Mutating a nanobody against ribosomal protein L14e

The target was L14e, a protein of the large (50S) ribosomal subunit. The site combined a largely hydrophobic patch of strands and loops with an arginine-bearing loop and the lysine-rich C-terminal tail.

Target sequence: MILEKGRVCIVRRGRDFGKVCLILEAPKQKDFEIFVEGPKLKKCKKNVSHLWPLDLVVGSVKDIDKKVKI

Starting nanobody (VHH, 118 residues): QVQLVEYGGGSVQAGGYLRLSCVASGSISSLDYDGWYRQAPGKERELVASIFNERIIIYADSVKGRFTISRDNAKNTVYLQMNSLKPEDTAVYYCAAASMRGDPKTYWGQGTQVTVSS

Folding the sequences together gives this model.
Amino acid sequence: MILEKGRVCIVRRGRDFGKVCLILEAPKQKDFEIFVEGPKLKKCKKNVSHLWPLDLVVGSVKDIDKKVKI
Amino acid sequence: QVQLVEYGGGSVQAGGYLRLSCVASGSISSLDYDGWYRQAPGKERELVASIFNERIIIYADSVKGRFTISRDNAKNTVYLQMNSLKPEDTAVYYCAAASMRGDPKTYWGQGTQVTVSS
């Protein structure tokens, strides 16, 4: 699954485990961390390996609530 | 070491309903993600519905309001209730399971055919 702007993910590590987020900008070459944000997750950087990408791409954090039942 | 088997596929007329089930067996104690995917001929496999940790549920836009995913932990079974079926829902339906904390491997069933005729 492609890591791209708007890709919905679940955080799979750390204190934010289980939180839903989206990728804010496509990772550049060799980036191991990317900015994410979610309905219950302030904008922050996460290691890409700590994200579980879902088969869903949205335009904004607001769209997560429309498409994801939390 | 994990086996998933889908049941409940078949043929129905448009407007009908089906209930799919997916039974998991083997080394399943750490599994906390379940998904239903489908693949029509000539198309890529797409997410239909998923449920994480019994509470985070995602539906594809094309099925929202018509399909319901649920899980019975006692039976290690995940269900997909499909209502108001359309010919566009015709596909092979696959269940998937994974552990968010453990091995990143996704396990797949062999699939069950769903055919919706107009």
């Amino acid at each position: 699954m492609i890591l791209e702007k708007g890709r919905v993910c679940i955080v799979r590590r750390g204190r934010d485990f289980g939180k839903v987020c989206l990728i804010l900008e496509a990772p550049k070459q060799k980036d191991f961390e990317i900015f994410v944000e979610g309905p219950k997750l302030k904008k922050c950087k996460k290691n890409v390996s700590h994200l579980w990408p879902l088969d869903l791409v949205v335009g904004s954090v607001k769209d997560i609530d429309k498409k994801v039942k939390i | 070491q994990v086996q998933l088997v889908e049941y409940g596929g078949g043929s129905v007329q448009a407007g009908g309903y089906l209930r799919l089930s997916c039974v998991a067996s083997g080394s399943i104690s750490s599994l906390d993600y379940d998904g239903w995917y489908r693949q029509a001929p000539g198309k890529e496999r797409e997410l239909v519905a998923s449920i994480f940790n019994e509470r985070i549920i995602i539906y594809a836009d094309s099925v929202k309001g018509r399909f319901t995913i649920s899980r019975d932990n006692a039976k290690n079974t995940v269900y997909l209730q499909m209502n108001s079926l359309k010919p566009e829902d015709t596909a092979v339906y696959y269940c998937a399971a994974a552990s968010m904390r453990g091995d990143p491997k996704t396990y797949w069933g062999q699939g069950t055919q769903v055919t919706v005729s107009s």

All structures and outcomes here came from computation, and none was measured at the bench. Residues are numbered sequentially along each chain, without an antibody numbering scheme. Every mutation was in the nanobody, and each round was built on and compared with the best design so far, called the reference.

Round 1 tried Phe52Pro/Pro104Gln, a predicted loss. Phe52 in CDR2 had rested against the target's Ile10, Phe17 and Gly18, while Pro104 in CDR3 only grazed its Arg12 and Trp52. The variant could not be placed reliably. Moving a proline in or out changes backbone freedom, so either loop might have been disturbed.

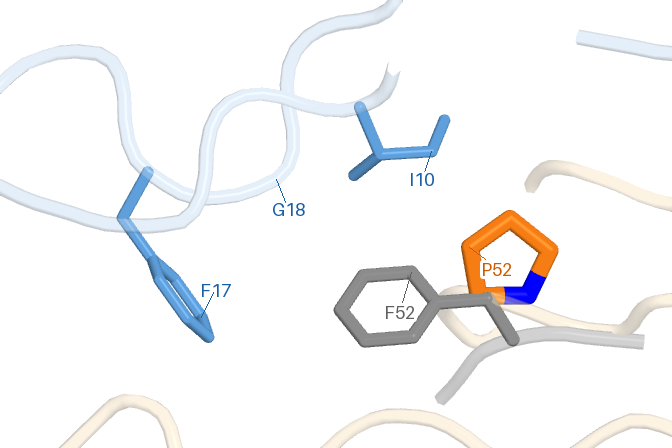
Phe52Pro beside target Ile10, Phe17 and Gly18, with the old side chain gray, the new one orange and target residues blue. Only one of the repeated predictions is pictured each time, with dashes for its possible hydrogen bonds; the text counts only contacts that most of the models share.

Round 2, Met100Asp in CDR3, ranked worse. The methionine had lain against the target's Ile10, Phe17 and Trp52 and hydrogen-bonded to Arg12 through its backbone. No dependable binding mode emerged with aspartate, probably because a charge is costly to bury among such greasy side chains.

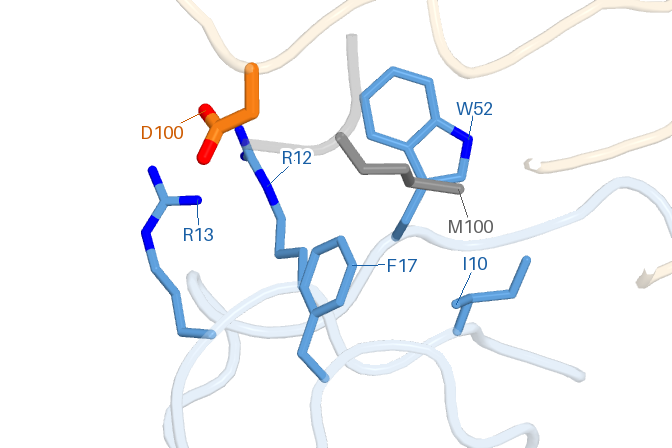
Met100Asp laid onto the earlier design's pose, near target Ile10, Arg12, Phe17 and Trp52.

With Phe52Val/Ile58Leu in round 3, the predicted effect was positive. Val52 kept the target's Ile10 but gave up Phe17 and Gly18, and position 58, also in CDR2, moved from target Leu54 and Val68 to Leu56. The nanobody's Tyr33 shifted from target Leu54 to Trp52, and its Arg55 gained a hydrogen bond to the backbone of Gly18. The interface seemed to have settled into a better fit, though neither mutation could be credited alone. This became the reference.

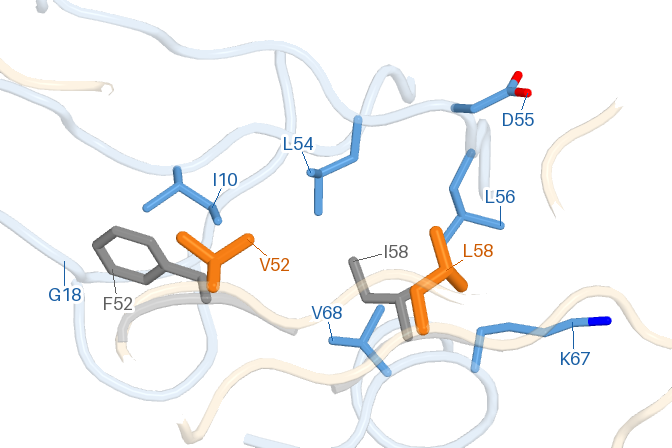
Phe52Val and Ile58Leu with nearby target residues, including Ile10, Gly18, Leu54, Leu56 and Val68.

In round 4, Tyr33Trp/Leu58Tyr was expected to be a weaker binder. Tyr33 in CDR1 had leaned on the target's Trp52 and Leu58 on its Leu56, but the variant's position was uncertain. Both replacements were bulkier, so crowding at either spot was plausible.

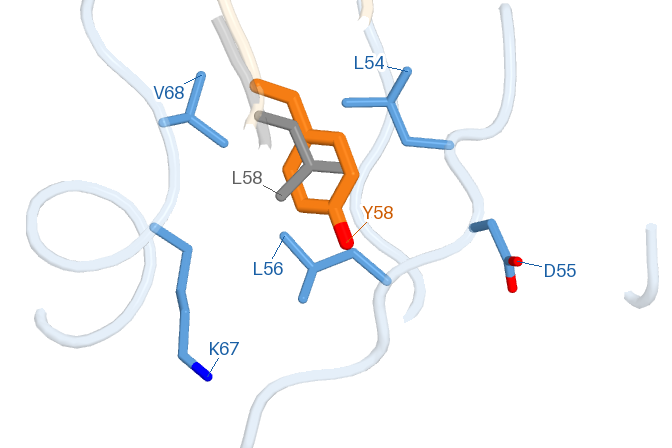
Leu58Tyr near target Leu54, Asp55, Leu56, Lys67 and Val68.

Glu54Gly/Ser99Asp, in round 5, left the prediction essentially unchanged. Position 54 in CDR2 had no consistent contact with either side chain. In CDR3, Ser99 had brushed the target's Arg12 and Trp52, and Asp99 brushed only Arg12, forming no salt bridge. Both positions appeared peripheral.

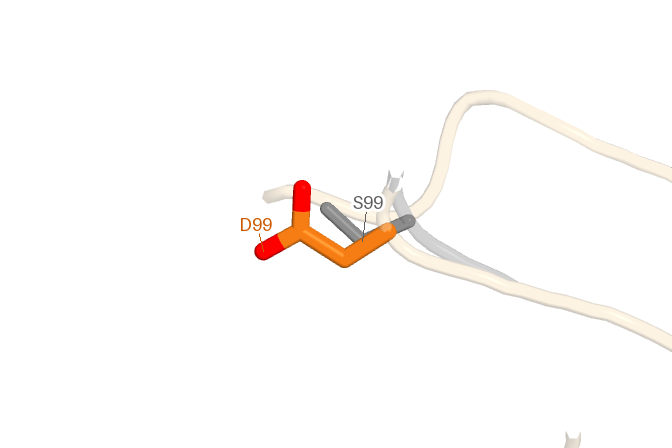
Ser99Asp, with no target residue close enough to be drawn.

Round 6 tested Arg101Leu and gave a large predicted loss. This CDR3 arginine had lain against the target's Phe17, with a backbone hydrogen bond to Arg13, and the leucine variant had no trustworthy placement. Leucine offers the same backbone groups, so the side chain was the likely issue. Arginine's long chain and flat, charged tip can lie along an aromatic ring in a way that leucine cannot.

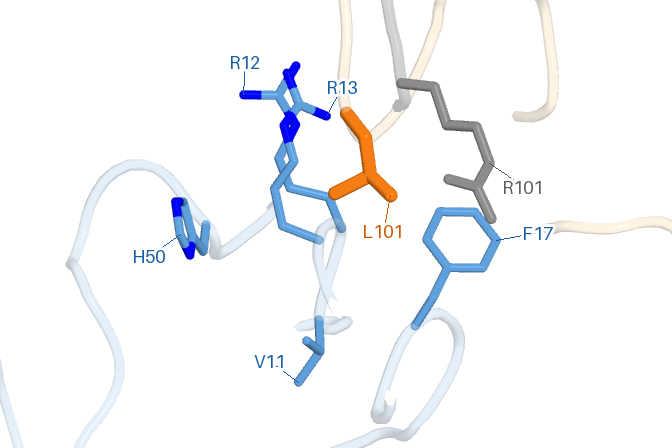
Arg101Leu laid onto the earlier design's pose, near target Arg12, Arg13, Phe17 and His50.

Gly102Arg ranked better in round 7 and became the reference. Glycine and arginine both made a backbone hydrogen bond to the target's Arg12, so the contacts did not explain the gain. Replacing a flexible glycine may have steadied CDR3.

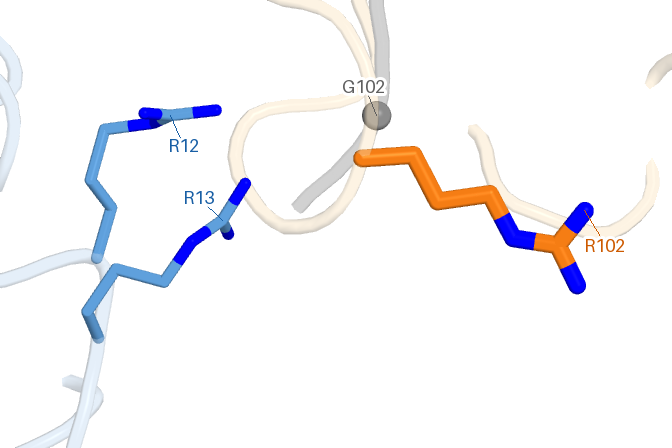
Gly102Arg beside target Arg12 and Arg13.

Round 8 introduced Thr106Ile, and the predicted effect was strongly negative. Thr106 in CDR3 had no steady hold on the target, yet the variant could not be positioned with confidence. No lost contact accounted for this, and an indirect effect on loop shape was only a guess.

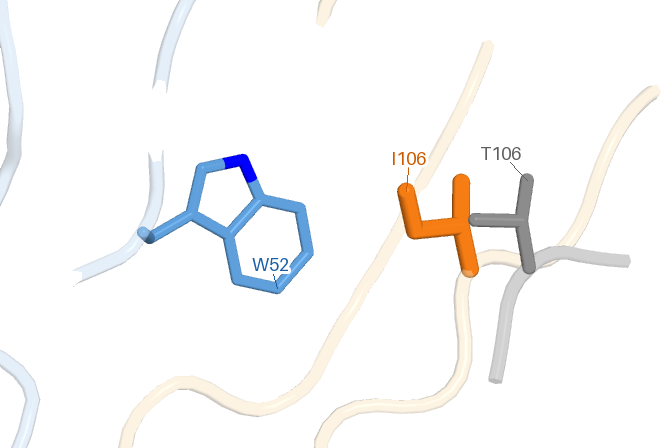
Thr106Ile near target Trp52.

Asn53Leu followed in round 9 and was expected to be a much stronger binder. The CDR2 asparagine had only skimmed the target's Phe17 and Gly18, whereas leucine sat firmly against Phe17. Covering an aromatic ring with a hydrocarbon side chain in place of a polar amide was the likely benefit. The mutation was carried forward.

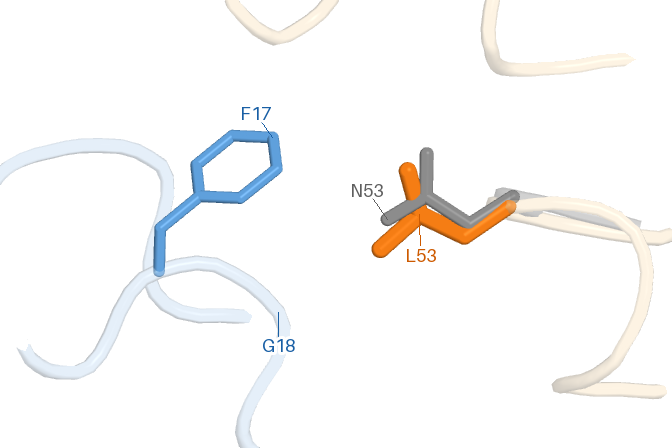
Asn53Leu beside target Phe17 and Gly18.

Round 10 combined Met100Ile/Thr106Lys for a predicted gain, giving a new reference. Ile100 retained the backbone hydrogen bond to the target's Arg12 and the contact with Trp52, but lost methionine's packing against Ile10, Arg12 and Phe17. Lys106 lay against Trp52, which threonine by then touched only lightly. Lysine's long, flexible chain suits a tryptophan face and may have offset the losses, but the pair was never separated.

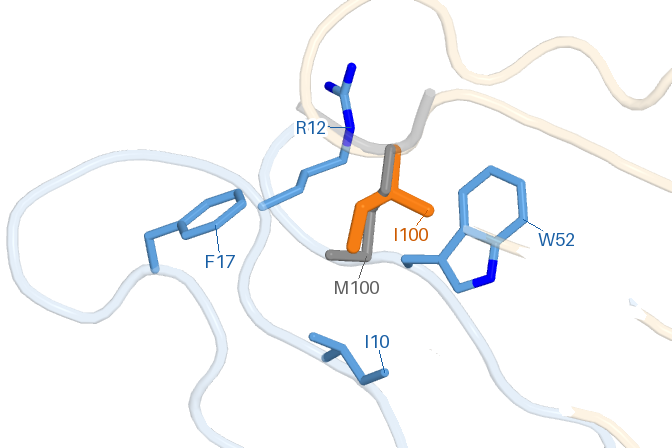
Met100Ile among target Ile10, Arg12, Phe17 and Trp52.

In round 11, Asp103Gly ranked about level with the reference. This CDR3 position went from grazing the target's Arg12 to grazing both Arg12 and Trp52. The nanobody's Ile100 picked up target Phe17 while Pro104 lost its contact with Trp52, perhaps an even trade.

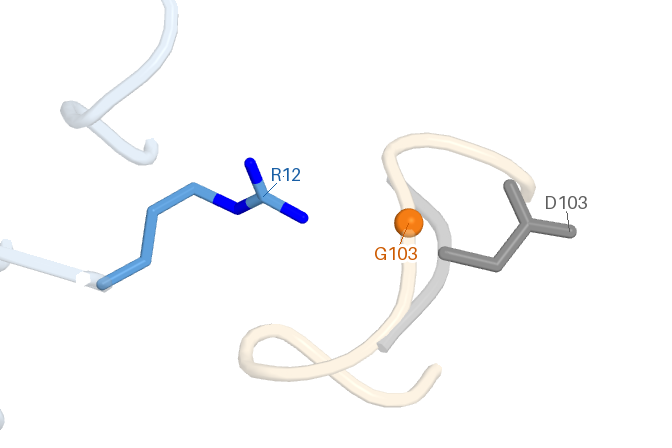
Asp103Gly near target Arg12.

The predicted effect of Ile57Val in round 12 was neutral. Ile57 in CDR2 had made a backbone-to-backbone hydrogen bond with the target's Lys69 and also rested against it. Valine kept only the hydrogen bond, suggesting that the main chain did most of the work.

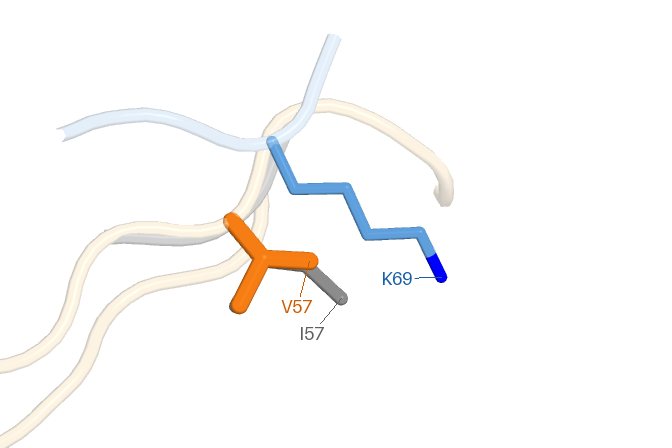
Ile57Val beside target Lys69.

Round 13, Ile57Trp/Ala98Met, ranked far worse. Trp57 preserved both interactions with the target's Lys69, and Met98 in CDR3 touched Trp52 as alanine had. The damage appeared elsewhere: although Leu53 gained target Gly18, the framework's Tyr37 lost its hydrogen bond to Asp55, Val52 lost Ile10 and Lys106 lost Trp52. Extra bulk at one or both positions probably nudged the partners out of register.

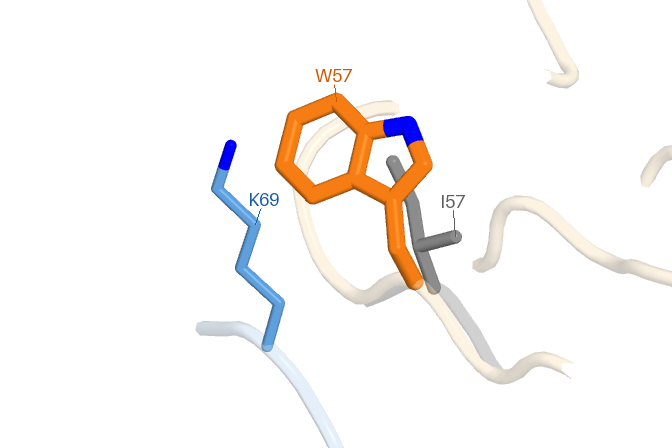
Ile57Trp beside target Lys69.

Asp103Arg made no appreciable difference to the prediction in round 14. Aspartate had brushed the target's Arg12, arginine brushed Arg12 and Trp52, and the nanobody's Ile100 gained Phe17. Since neither removing nor reversing the charge mattered, position 103 probably contributed little electrostatically.

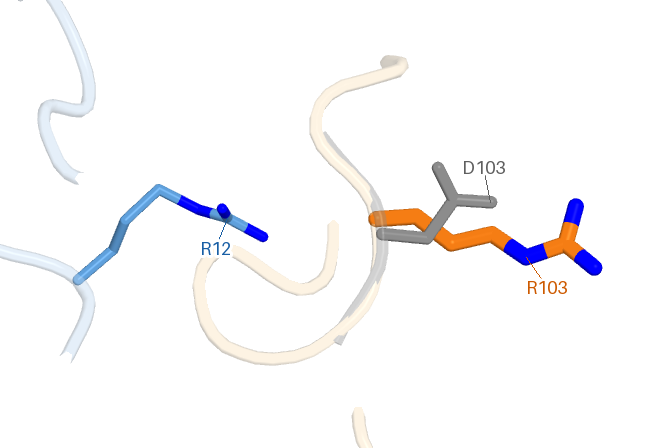
Asp103Arg near target Arg12.

Round 15 tried Arg102Ser, with neither a gain nor a loss predicted. In this reference, Arg102 made only glancing contact with the target's Arg12 and Arg13, and serine did the same. Arginine's charge and length therefore seemed dispensable here.

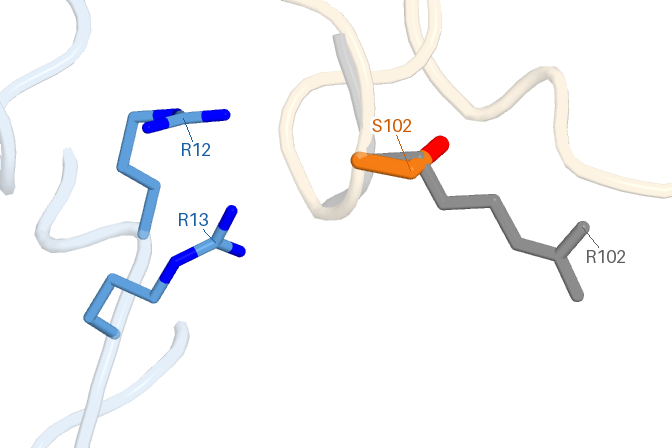
Arg102Ser near target Arg12 and Arg13.

In round 16, Ile57Val/Arg102Tyr ranked much like the reference. Val57 again held the backbone bond to the target's Lys69 without the packing, and Tyr102 merely skimmed Arg12 and Arg13. With three very different side chains performing alike at 102, the earlier gain may have come simply from replacing glycine.

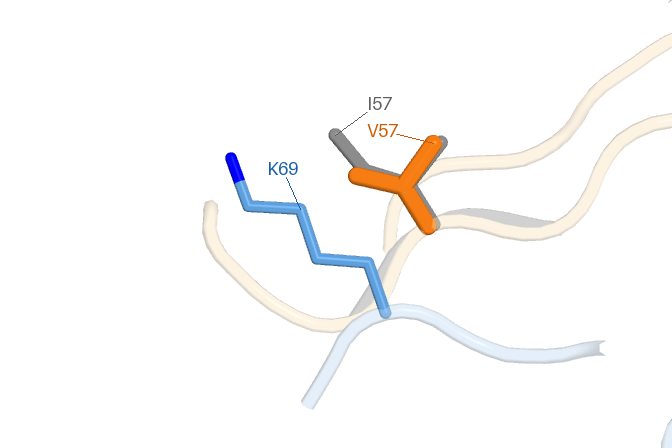
Ile57Val next to target Lys69.

Round 17 paired Val52Ile/Ile100Phe, and the expected binding stayed about the same. Ile52 added the target's Leu54 to Ile10. Phe100 kept the backbone bond and Trp52 while also reaching Ile10, Arg12 and Phe17, and the nanobody's Leu53 gained Gly18. The contacts did not explain why this extra packing brought no benefit.

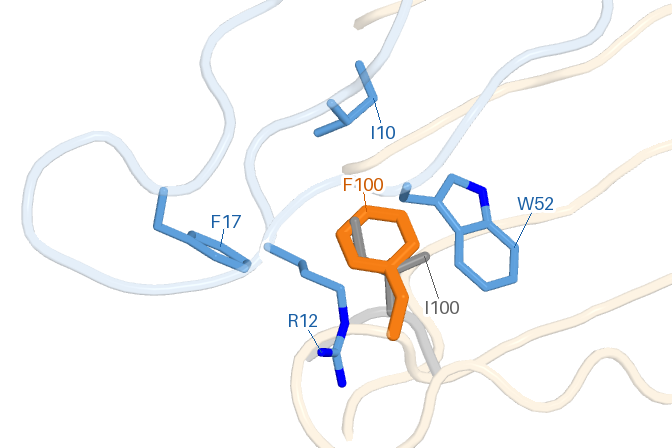
Ile100Phe among target Ile10, Arg12, Phe17 and Trp52.

For Ala98Arg in round 18, the predicted loss was large. Arginine still touched the target's Trp52, and Ile100 gained Phe17, but the nanobody's Tyr33 and Lys106 both lost Trp52, and Tyr37 lost its hydrogen bond to Asp55. The pattern resembled that of the variant carrying Met98, suggesting that a long side chain here displaced its neighbors.

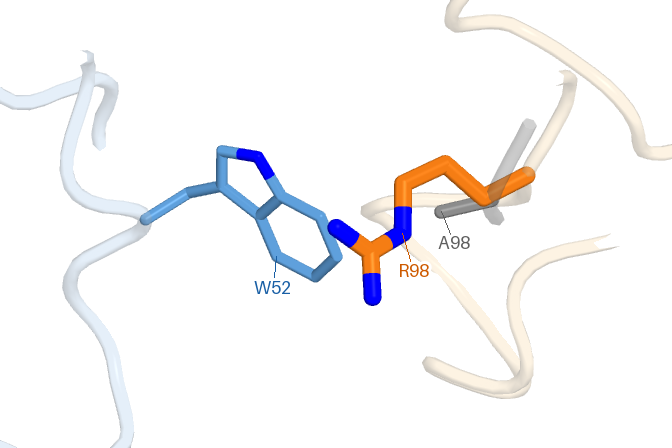
Ala98Arg beside target Trp52.

The best design overall came from round 10 and carried Phe52Val/Asn53Leu/Ile58Leu/Met100Ile/Gly102Arg/Thr106Lys. It ranked far better than the start, and its interface was predicted with confidence.

Final sequence: QVQLVEYGGGSVQAGGYLRLSCVASGSISSLDYDGWYRQAPGKERELVASIVLERIILYADSVKGRFTISRDNAKNTVYLQMNSLKPEDTAVYYCAAASIRRDPKKYWGQGTQVTVSS

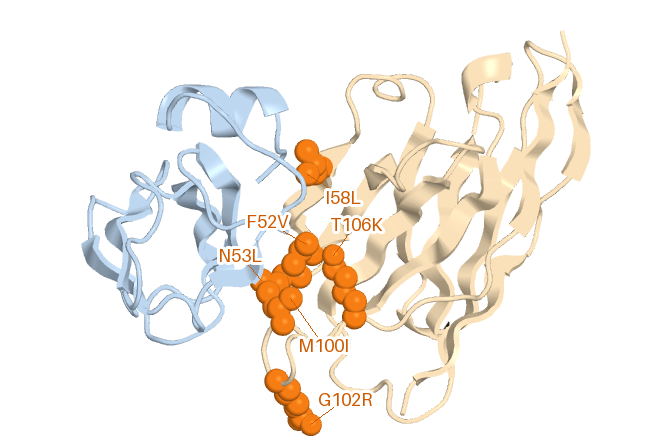
The whole final complex, with the target pale blue, the nanobody pale orange and the side chains that differ from the start as orange spheres.

The predictions favored a binder that covered this target's hydrophobic patch without crowding it. In CDR2, that meant Leu53 on the target's Phe17, valine or isoleucine at 52 on Ile10, Ile56 on Ile10 and Val20, and Leu58 on Leu56. The target's Trp52 was surrounded by the nanobody's Tyr33, a small Ala98, a hydrophobic residue at 100, Pro104 and Lys106, while Arg101 lay against Phe17.

Polar contacts completed the modelled interface. The nanobody's backbone at 57, 100 and 101 bonded to target Lys69, Arg12 and Arg13, respectively. Its Tyr37 bonded to Asp55 and its Arg55 to the Gly18 backbone, and its Asp61 formed a salt bridge with Lys67. Positions 54, 99 and 103 tolerated the changes tried, and 102 accepted arginine, serine or tyrosine. The predictions argued against a long side chain at 98, aspartate at 100, leucine at 101 and isoleucine at 106, and, less specifically, against enlarging 33 and 58 together or combining Phe52Pro with Pro104Gln.